A minibinder against the STAS/SEC14 domain-containing protein from Bosea

Target sequence: MQVVDDRAWPLVRLTVPKVIADDEADAVIAALEAVIARGSRFALIFDGPERPEASPRFDRLYREWSRRRRGDLGRLVLGAVRIERDETRRRAMLGTMLDAALAAIMPYPFKVVGSEAEAQQMAEAWLEAGP

Starting binder sequence: MSLKEKLRRLFEELRRKPASPWFISYYVFSQSVNRAQAIVDGGPMSAEDFRNIRIFLEYLAKIYSDDPELHRVIKELVEEVRREEEAAEAAE

A model of the two together, with the target as the first chain:
Amino acid sequence: MQVVDDRAWPLVRLTVPKVIADDEADAVIAALEAVIARGSRFALIFDGPERPEASPRFDRLYREWSRRRRGDLGRLVLGAVRIERDETRRRAMLGTMLDAALAAIMPYPFKVVGSEAEAQQMAEAWLEAGP
Amino acid sequence: MSLKEKLRRLFEELRRKPASPWFISYYVFSQSVNRAQAIVDGGPMSAEDFRNIRIFLEYLAKIYSDDPELHRVIKELVEEVRREEEAAEAAE
Repeated sequence: MQVVDDRAWPLVRLTVPKVIADDEADAVIAALEAVIARGSRFALIFDGPERPEASPRFDRLYREWSRRRRGDLGRLVLGAVRIERDETRRRAMLGTMLDAALAAIMPYPFKVVGSEAEAQQMAEAWLEAGP
Repeated sequence: MSLKEKLRRLFEELRRKPASPWFISYYVFSQSVNRAQAIVDGGPMSAEDFRNIRIFLEYLAKIYSDDPELHRVIKELVEEVRREEEAAEAAE
């Protein structure tokens, strides 16, 4: 199972699997850590299920990892975009309230688009504009 | 129970429940909850901290509008946070 695809660095794709078992958890976290360890800024594309059936071990490890790397995530992520192909769900997520909420808590923009092509276009725009 | 303890309990509950189908990403959800909890756990909260938590809770109330019990709890917390925000602003 491959969650992280960084072959197009600094464009990083996260493909969220439907299931993350206990015996897969450490490897997924290690893959996320490897992205941060590169030490350079990047843009994220999220594809896959909105909420995987993640094991209790994965949930705990991800929570601990994201807390530990909170500063690095804020410093290195230029923006993140989720692909949500269902128009009804996508429209429910969008709006200025989402932008305000994420700006209040998160250090990078987050957008939702309807297709792979739109996601790549958004991510490339962040990479070109920089901070 | 104090406001901080109520907020901590909400954040724990959000981690245990399936995400709303309207939420944008499992990973971003966890990051946002972690950051909100860090604000709550980081010592005395400023007016800005209360404002940021209130804005985040208002969004959560929107995306959990299809869960009446959770929606009501979140809306009550929005109002408690708003009152603390106002008090903190007055104190400068």

All structures and outcomes described here were computed, and none was checked by experiment.

The first variant carried K17Y, in a loop of the binder, and ranked worse than the starting design. The lysine had only grazed target R51, and with tyrosine in its place the binder could not be placed reliably on the target. So faint a contact did not explain the loss. The starting design remained the running best.

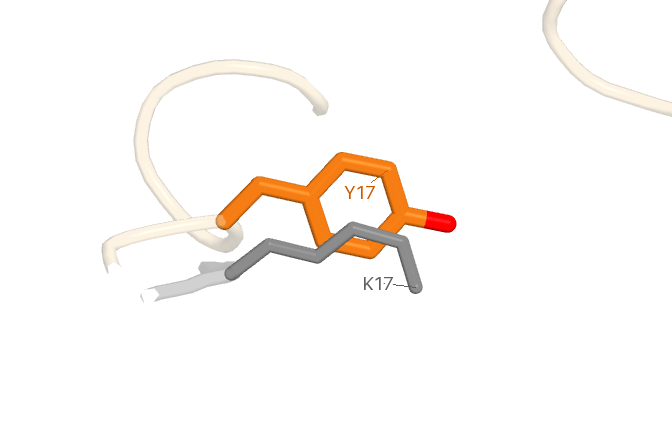
Binder edit K17Y, with the old side chain gray and the new one orange; target residues are blue in the close-ups, but none lies near enough to be drawn here. In every panel, a dashed line is a polar contact in that particular model; a bond that most other predictions lack is treated as absent in the text.

With K62L, in helix 3 of the binder, predicted affinity fell sharply. The lysine had rested against target M97. Leucine would ordinarily be a reasonable neighbor for methionine, but the variant gave no dependable model of the complex, so the cause remained unclear. Lysine was kept.

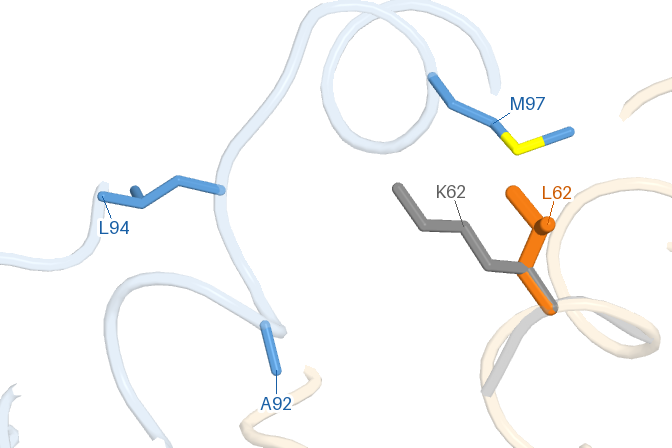
Binder edit K62L, laid onto the earlier design's pose, with target A92, L94 and M97.

Y27S, in binder helix 2, ranked worse than the running best. The tyrosine had lain among target V16, F46, F58 and Y62, with a backbone hydrogen bond to Y62. The serine variant had no well-defined binding mode. A small polar side chain probably could not cover this largely aromatic patch as the ring had, and the edit was dropped.

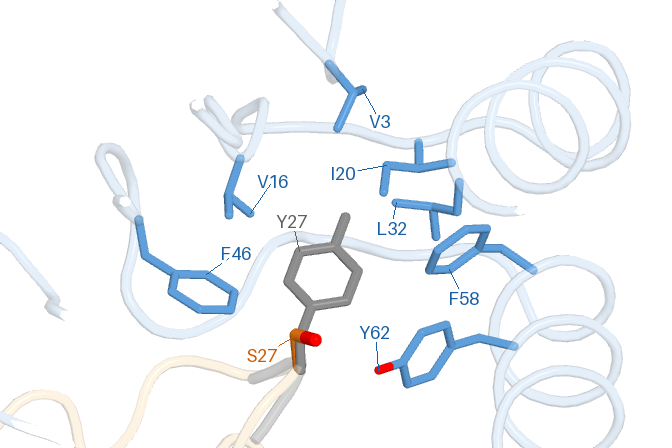
Binder edit Y27S, superposed on the earlier pose, with target residues including V16, F46, F58 and Y62.

N34E, farther along helix 2, left predicted affinity about level. The asparagine had hydrogen-bonded to target S66 and touched R67, whereas glutamate lay against target R63. Elsewhere, the backbone hydrogen bond between binder Y26 and target E50 disappeared. An acid might seem suited to this arginine-rich surface, but no salt bridge appeared in the model. The edit was not carried forward.

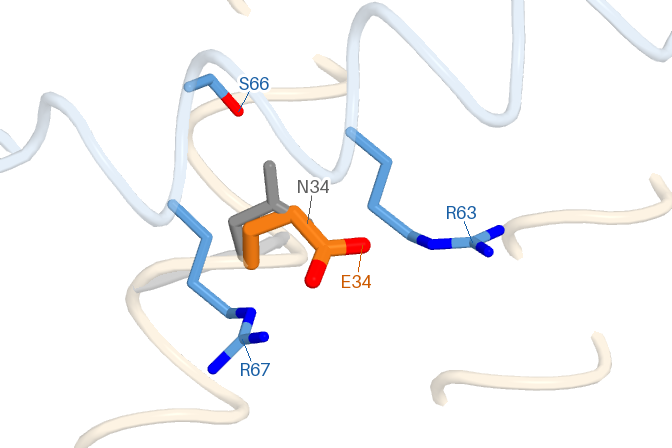
Binder edit N34E beside target R63, S66 and R67.

Predicted affinity rose with R35Q, also in helix 2. The arginine had touched target I105 but held its positive charge close to that of target R70. The neutral glutamine hydrogen-bonded to target S66 and R70 and fitted against I105, M106 and P107. The binder shifted, bringing its V28 against target R82 while giving up hydrogen bonds from its I24 to target R82 and from its Y26 to target D59. Exchanging charge repulsion for hydrogen bonding probably outweighed those losses. This variant became the running best.

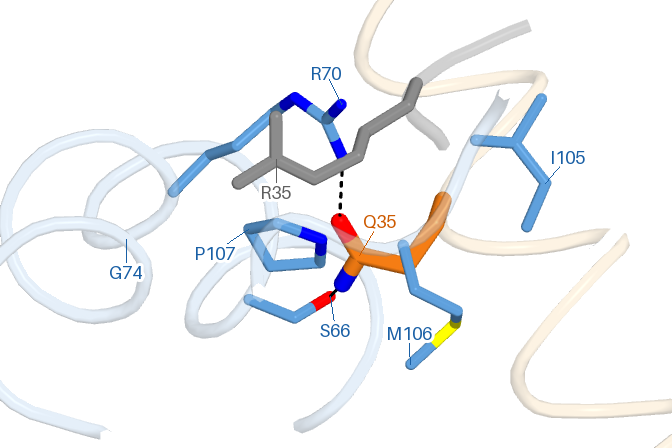
Binder edit R35Q with target S66, R70, I105, M106 and P107.

Y59H, in binder helix 3, ranked far worse. Tyrosine had stretched across target L94, M97, L98 and A101, while histidine reached only the last two. Binder Q35 also lost its hydrogen bond to target S66 and its contact with M106, although binder I24 and Y26 recovered some earlier contacts. The smaller, more polar ring seemed a poor cover for this hydrophobic stretch, and tyrosine stayed.

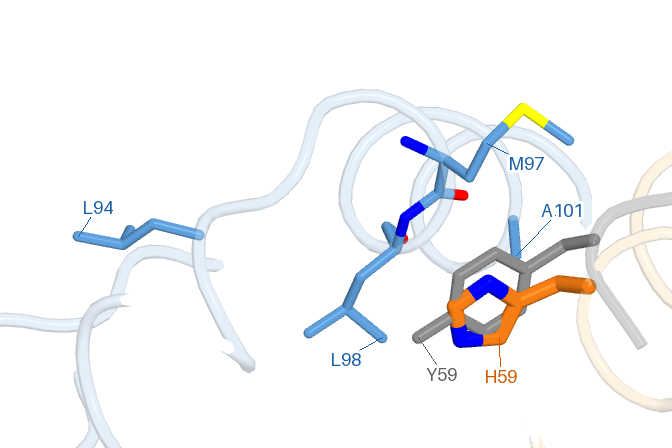
Binder edit Y59H against target L94, M97, L98 and A101.

The next variant combined Q35Y in helix 2 with N52I in helix 3, and predicted affinity fell. Binder Y35 retained the glutamine's nonpolar contacts and bonded to the backbone of target S66, but lay against R70 without hydrogen-bonding to it. Binder I52 touched target A104 and I105, yet its side chain could not replace the asparagine's hydrogen bond to the A104 backbone. The binder moved, gaining a salt bridge from its E12 to target R63 and lifting its I39 off target R70 and I105. The lost amide hydrogen bonds may have mattered, but neither edit could be blamed alone. Both were set aside.

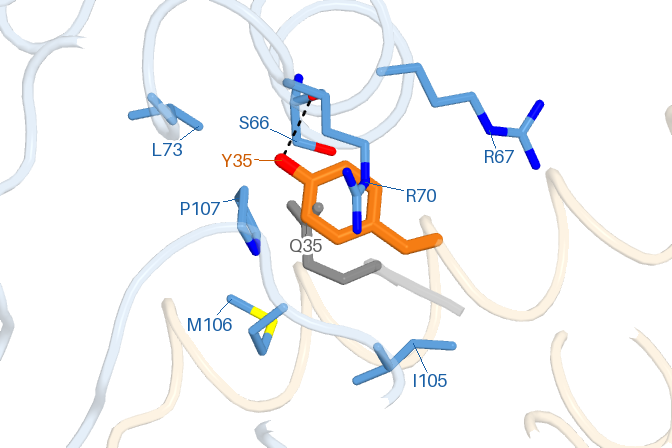
Binder edit Q35Y with target residues including S66, R70, I105, M106 and P107.

Pairing S25V, in the loop before helix 2, with F56H, in helix 3, gave a variant that ranked far worse. Binder S25 had been in only glancing contact with target E50, R82, E84 and M93, and binder F56 had leaned on target I105. No trustworthy arrangement of the complex emerged. Valine may have suited its charged surroundings poorly, or histidine its hydrophobic partner, but the two effects could not be separated. Neither edit was kept.

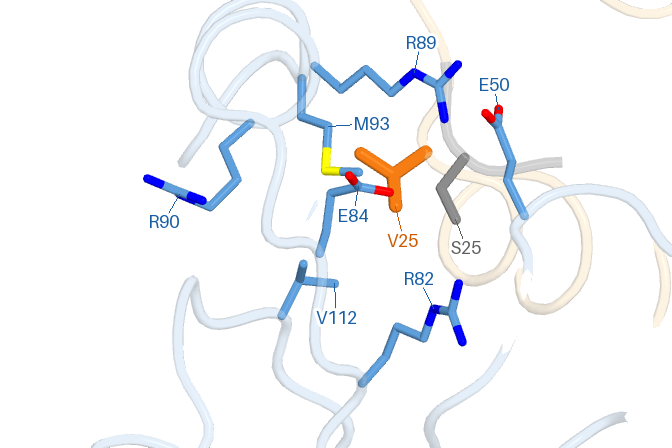
Binder edit S25V, overlaid on the earlier pose, with target residues including E50, R82, E84 and M93.

S32L, in helix 2, ranked better. Serine had scarcely reached target L102, I105 and M106, whereas leucine settled against A101, L102 and I105. The larger nonpolar side chain presumably filled space along this hydrophobic target helix, enough to offset the loss of the hydrogen bond between binder Q35 and target S66. S32L joined R35Q in the running best.

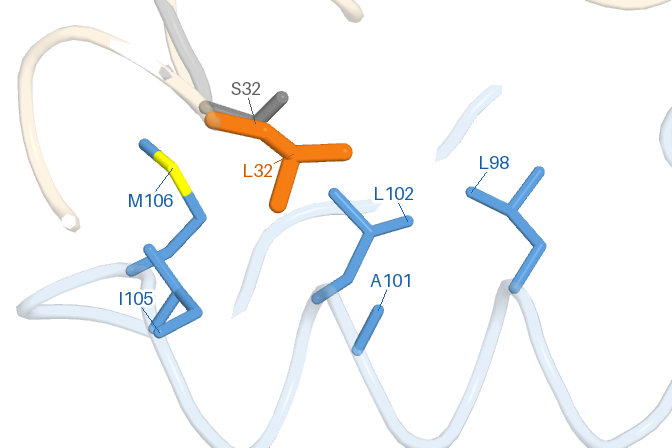
Binder edit S32L with target L98, A101, L102, I105 and M106.

The loop edit S25D raised predicted affinity. Where serine had merely brushed the target, aspartate formed a salt bridge with target R82 and made close contact with both R82 and M93. Nearby, binder W22 gained a backbone hydrogen bond to target R89, binder F23 met target A92, and binder Y27 bonded to the backbone of target V16. The new charge also lay near the like charge of target E84, but the salt bridge and the added contacts apparently more than compensated. The edit was carried forward.

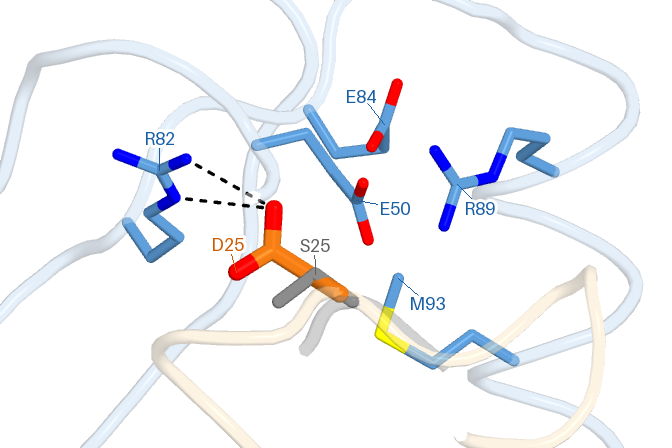
Binder edit S25D among target E50, R82, E84, R89 and M93.

Q35K, in helix 2, brought a steep fall in predicted affinity. Glutamine had hydrogen-bonded to target R70 while lying against I105, M106 and P107, and the lysine variant could not be positioned with confidence. Since arginine here had also ranked below glutamine, a positive charge beside target R70 was the likely liability. The running best kept Q35.

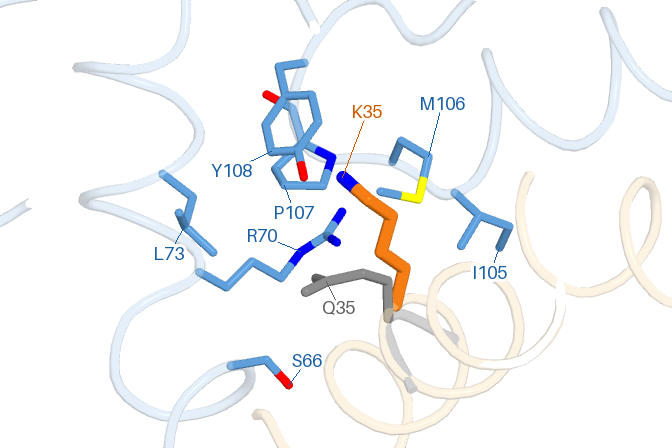
Binder edit Q35K, laid onto the earlier pose, with target residues including S66, R70, I105, M106 and P107.

F23R, in the loop before helix 2, ranked about the same as the running best. Phenylalanine had rested on target A92 and T96, while arginine only skimmed A92 and M93. The hydrogen bonds from binder W22 to target R89 and from binder Y27 to target V16 were lost as well, which suggested that these contacts contributed little. The edit was not adopted.

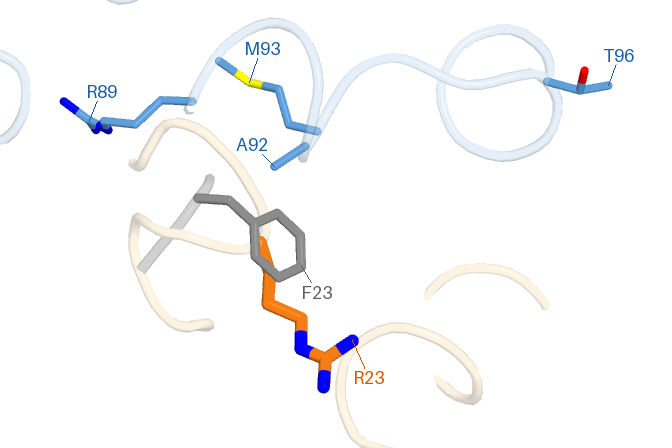
Binder edit F23R near target R89, A92, M93 and T96.

D25H in the loop and A38R in helix 2, made together, ranked far worse. Histidine gave up the salt bridge to target R82 and the contact with M93, and was left just within reach of E50. Binder A38 had sat against target R67, whereas arginine made only marginal contact with target R70 and G71. The binder shifted, and the neighboring contacts that had arrived with S25D vanished. Both the broken salt bridge and a new positive charge near target R70 were plausible causes, and both edits were discarded.

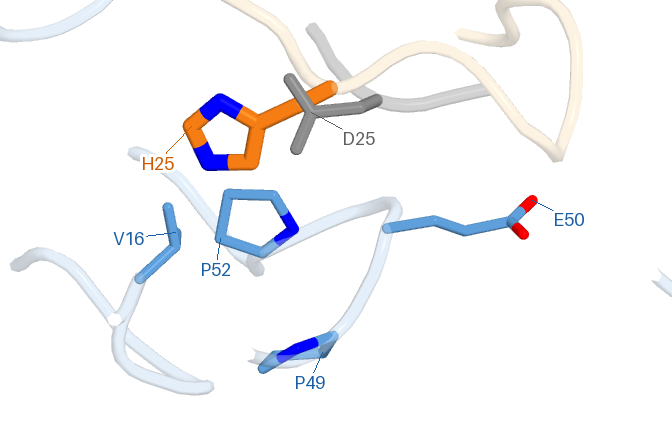
Binder edit D25H, with the old binder laid onto the new pose, beside target V16, P49, E50 and P52.

Predicted affinity rose when W22K in the loop was combined with Y27F in helix 2. Tryptophan had touched target R89 and A92 and made a backbone hydrogen bond to R89, while lysine hardly reached A92. Binder Y27 had by now been lying against target V16, G48, P52 and R82, hydrogen-bonded to the V16 backbone. Phenylalanine, lacking the hydroxyl, lost that bond but nestled among target V16, F46, E50 and R82, and its backbone bonded to that of E50. Binder Y26 lost contact with target P52. A better-seated nonpolar ring was a reasonable explanation, although neither edit was tested alone. Both entered the running best.

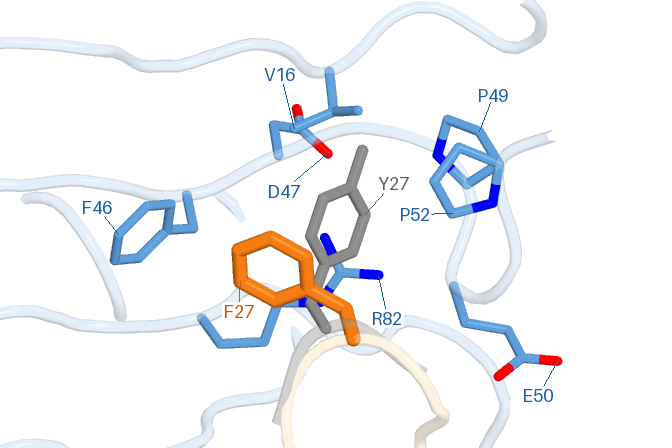
Binder edit Y27F with target residues including V16, F46, E50, P52 and R82.

Q31M, in helix 2, made no appreciable difference to the ranking. Glutamine had hydrogen-bonded to target Y62 and touched M106, and methionine exchanged that bond for nonpolar contact with F46 and F110 as well as M106. Small gains and losses followed elsewhere along the target's hydrophobic surface. The added packing seemed roughly to balance the lost hydrogen bond, and glutamine was retained.

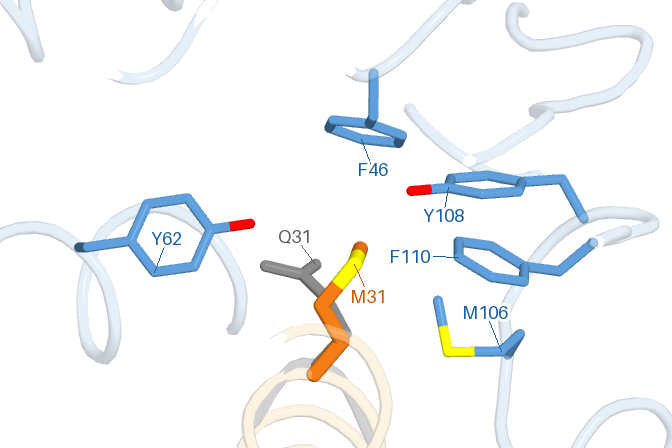
Binder edit Q31M with target F46, Y62, M106, Y108 and F110.

A variant with Q31F in helix 2 and Y59Q in helix 3 ranked far worse. Binder F31 lay against target F46 and Y62, without the glutamine's hydrogen bond. Binder Y59 had covered target T96, M97, L98 and A101, but Q59 met only A100 and A101, and binder I24 also came away from target M93. The thinner coverage at position 59 recalled Y59H and may have accounted for much of the fall, though a cost from Q31F could not be excluded. Neither edit was carried forward.

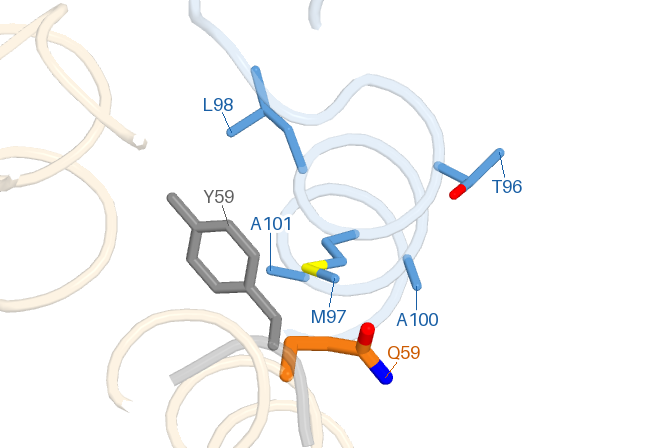
Binder edit Y59Q against target T96, M97, L98, A100 and A101.

The best design overall carried W22K, S25D, Y27F, S32L and R35Q. It ranked far better than the starting design, and its interface was predicted with confidence.

Final binder sequence: MSLKEKLRRLFEELRRKPASPKFIDYFVFSQLVNQAQAIVDGGPMSAEDFRNIRIFLEYLAKIYSDDPELHRVIKELVEEVRREEEAAEAAE

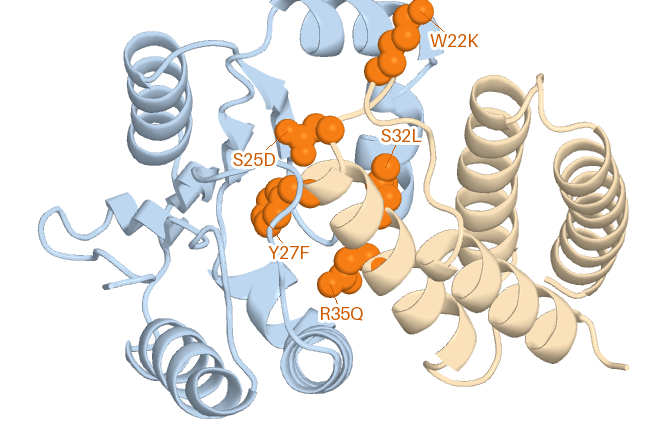
The whole final complex, with the target pale blue, the binder pale orange and the side chains that differ from the start as orange spheres.

Taken together, the predictions favored a binder that covered the target's largely hydrophobic stretch from M93 to M106 with substantial side chains. Leucine at binder position 32 did better than serine, and tyrosine at 59 was preferred to the smaller, more polar replacements tried. Binder V28, I39, I55 and F56 added to this surface in the model, with N52 bonding to the target backbone, while K62 beside target M97 did not tolerate a change to leucine. The patch around target V16 and F46 favored an aromatic ring at binder position 27, phenylalanine in the best design.

At the polar sites, the predictions favored side chains that complemented the target's arginines: aspartate at binder position 25 to pair with target R82, and neutral glutamine at 35 to hydrogen-bond with target R70. Binder positions 23, 31 and 34 each accepted a substitution with little effect, and tryptophan at 22 appeared dispensable. The changes to avoid, by these predictions, were placing positive charge beside target R70, replacing the ring at binder position 27 or 59 with a smaller polar group and, less certainly, giving up the salt bridge to target R82.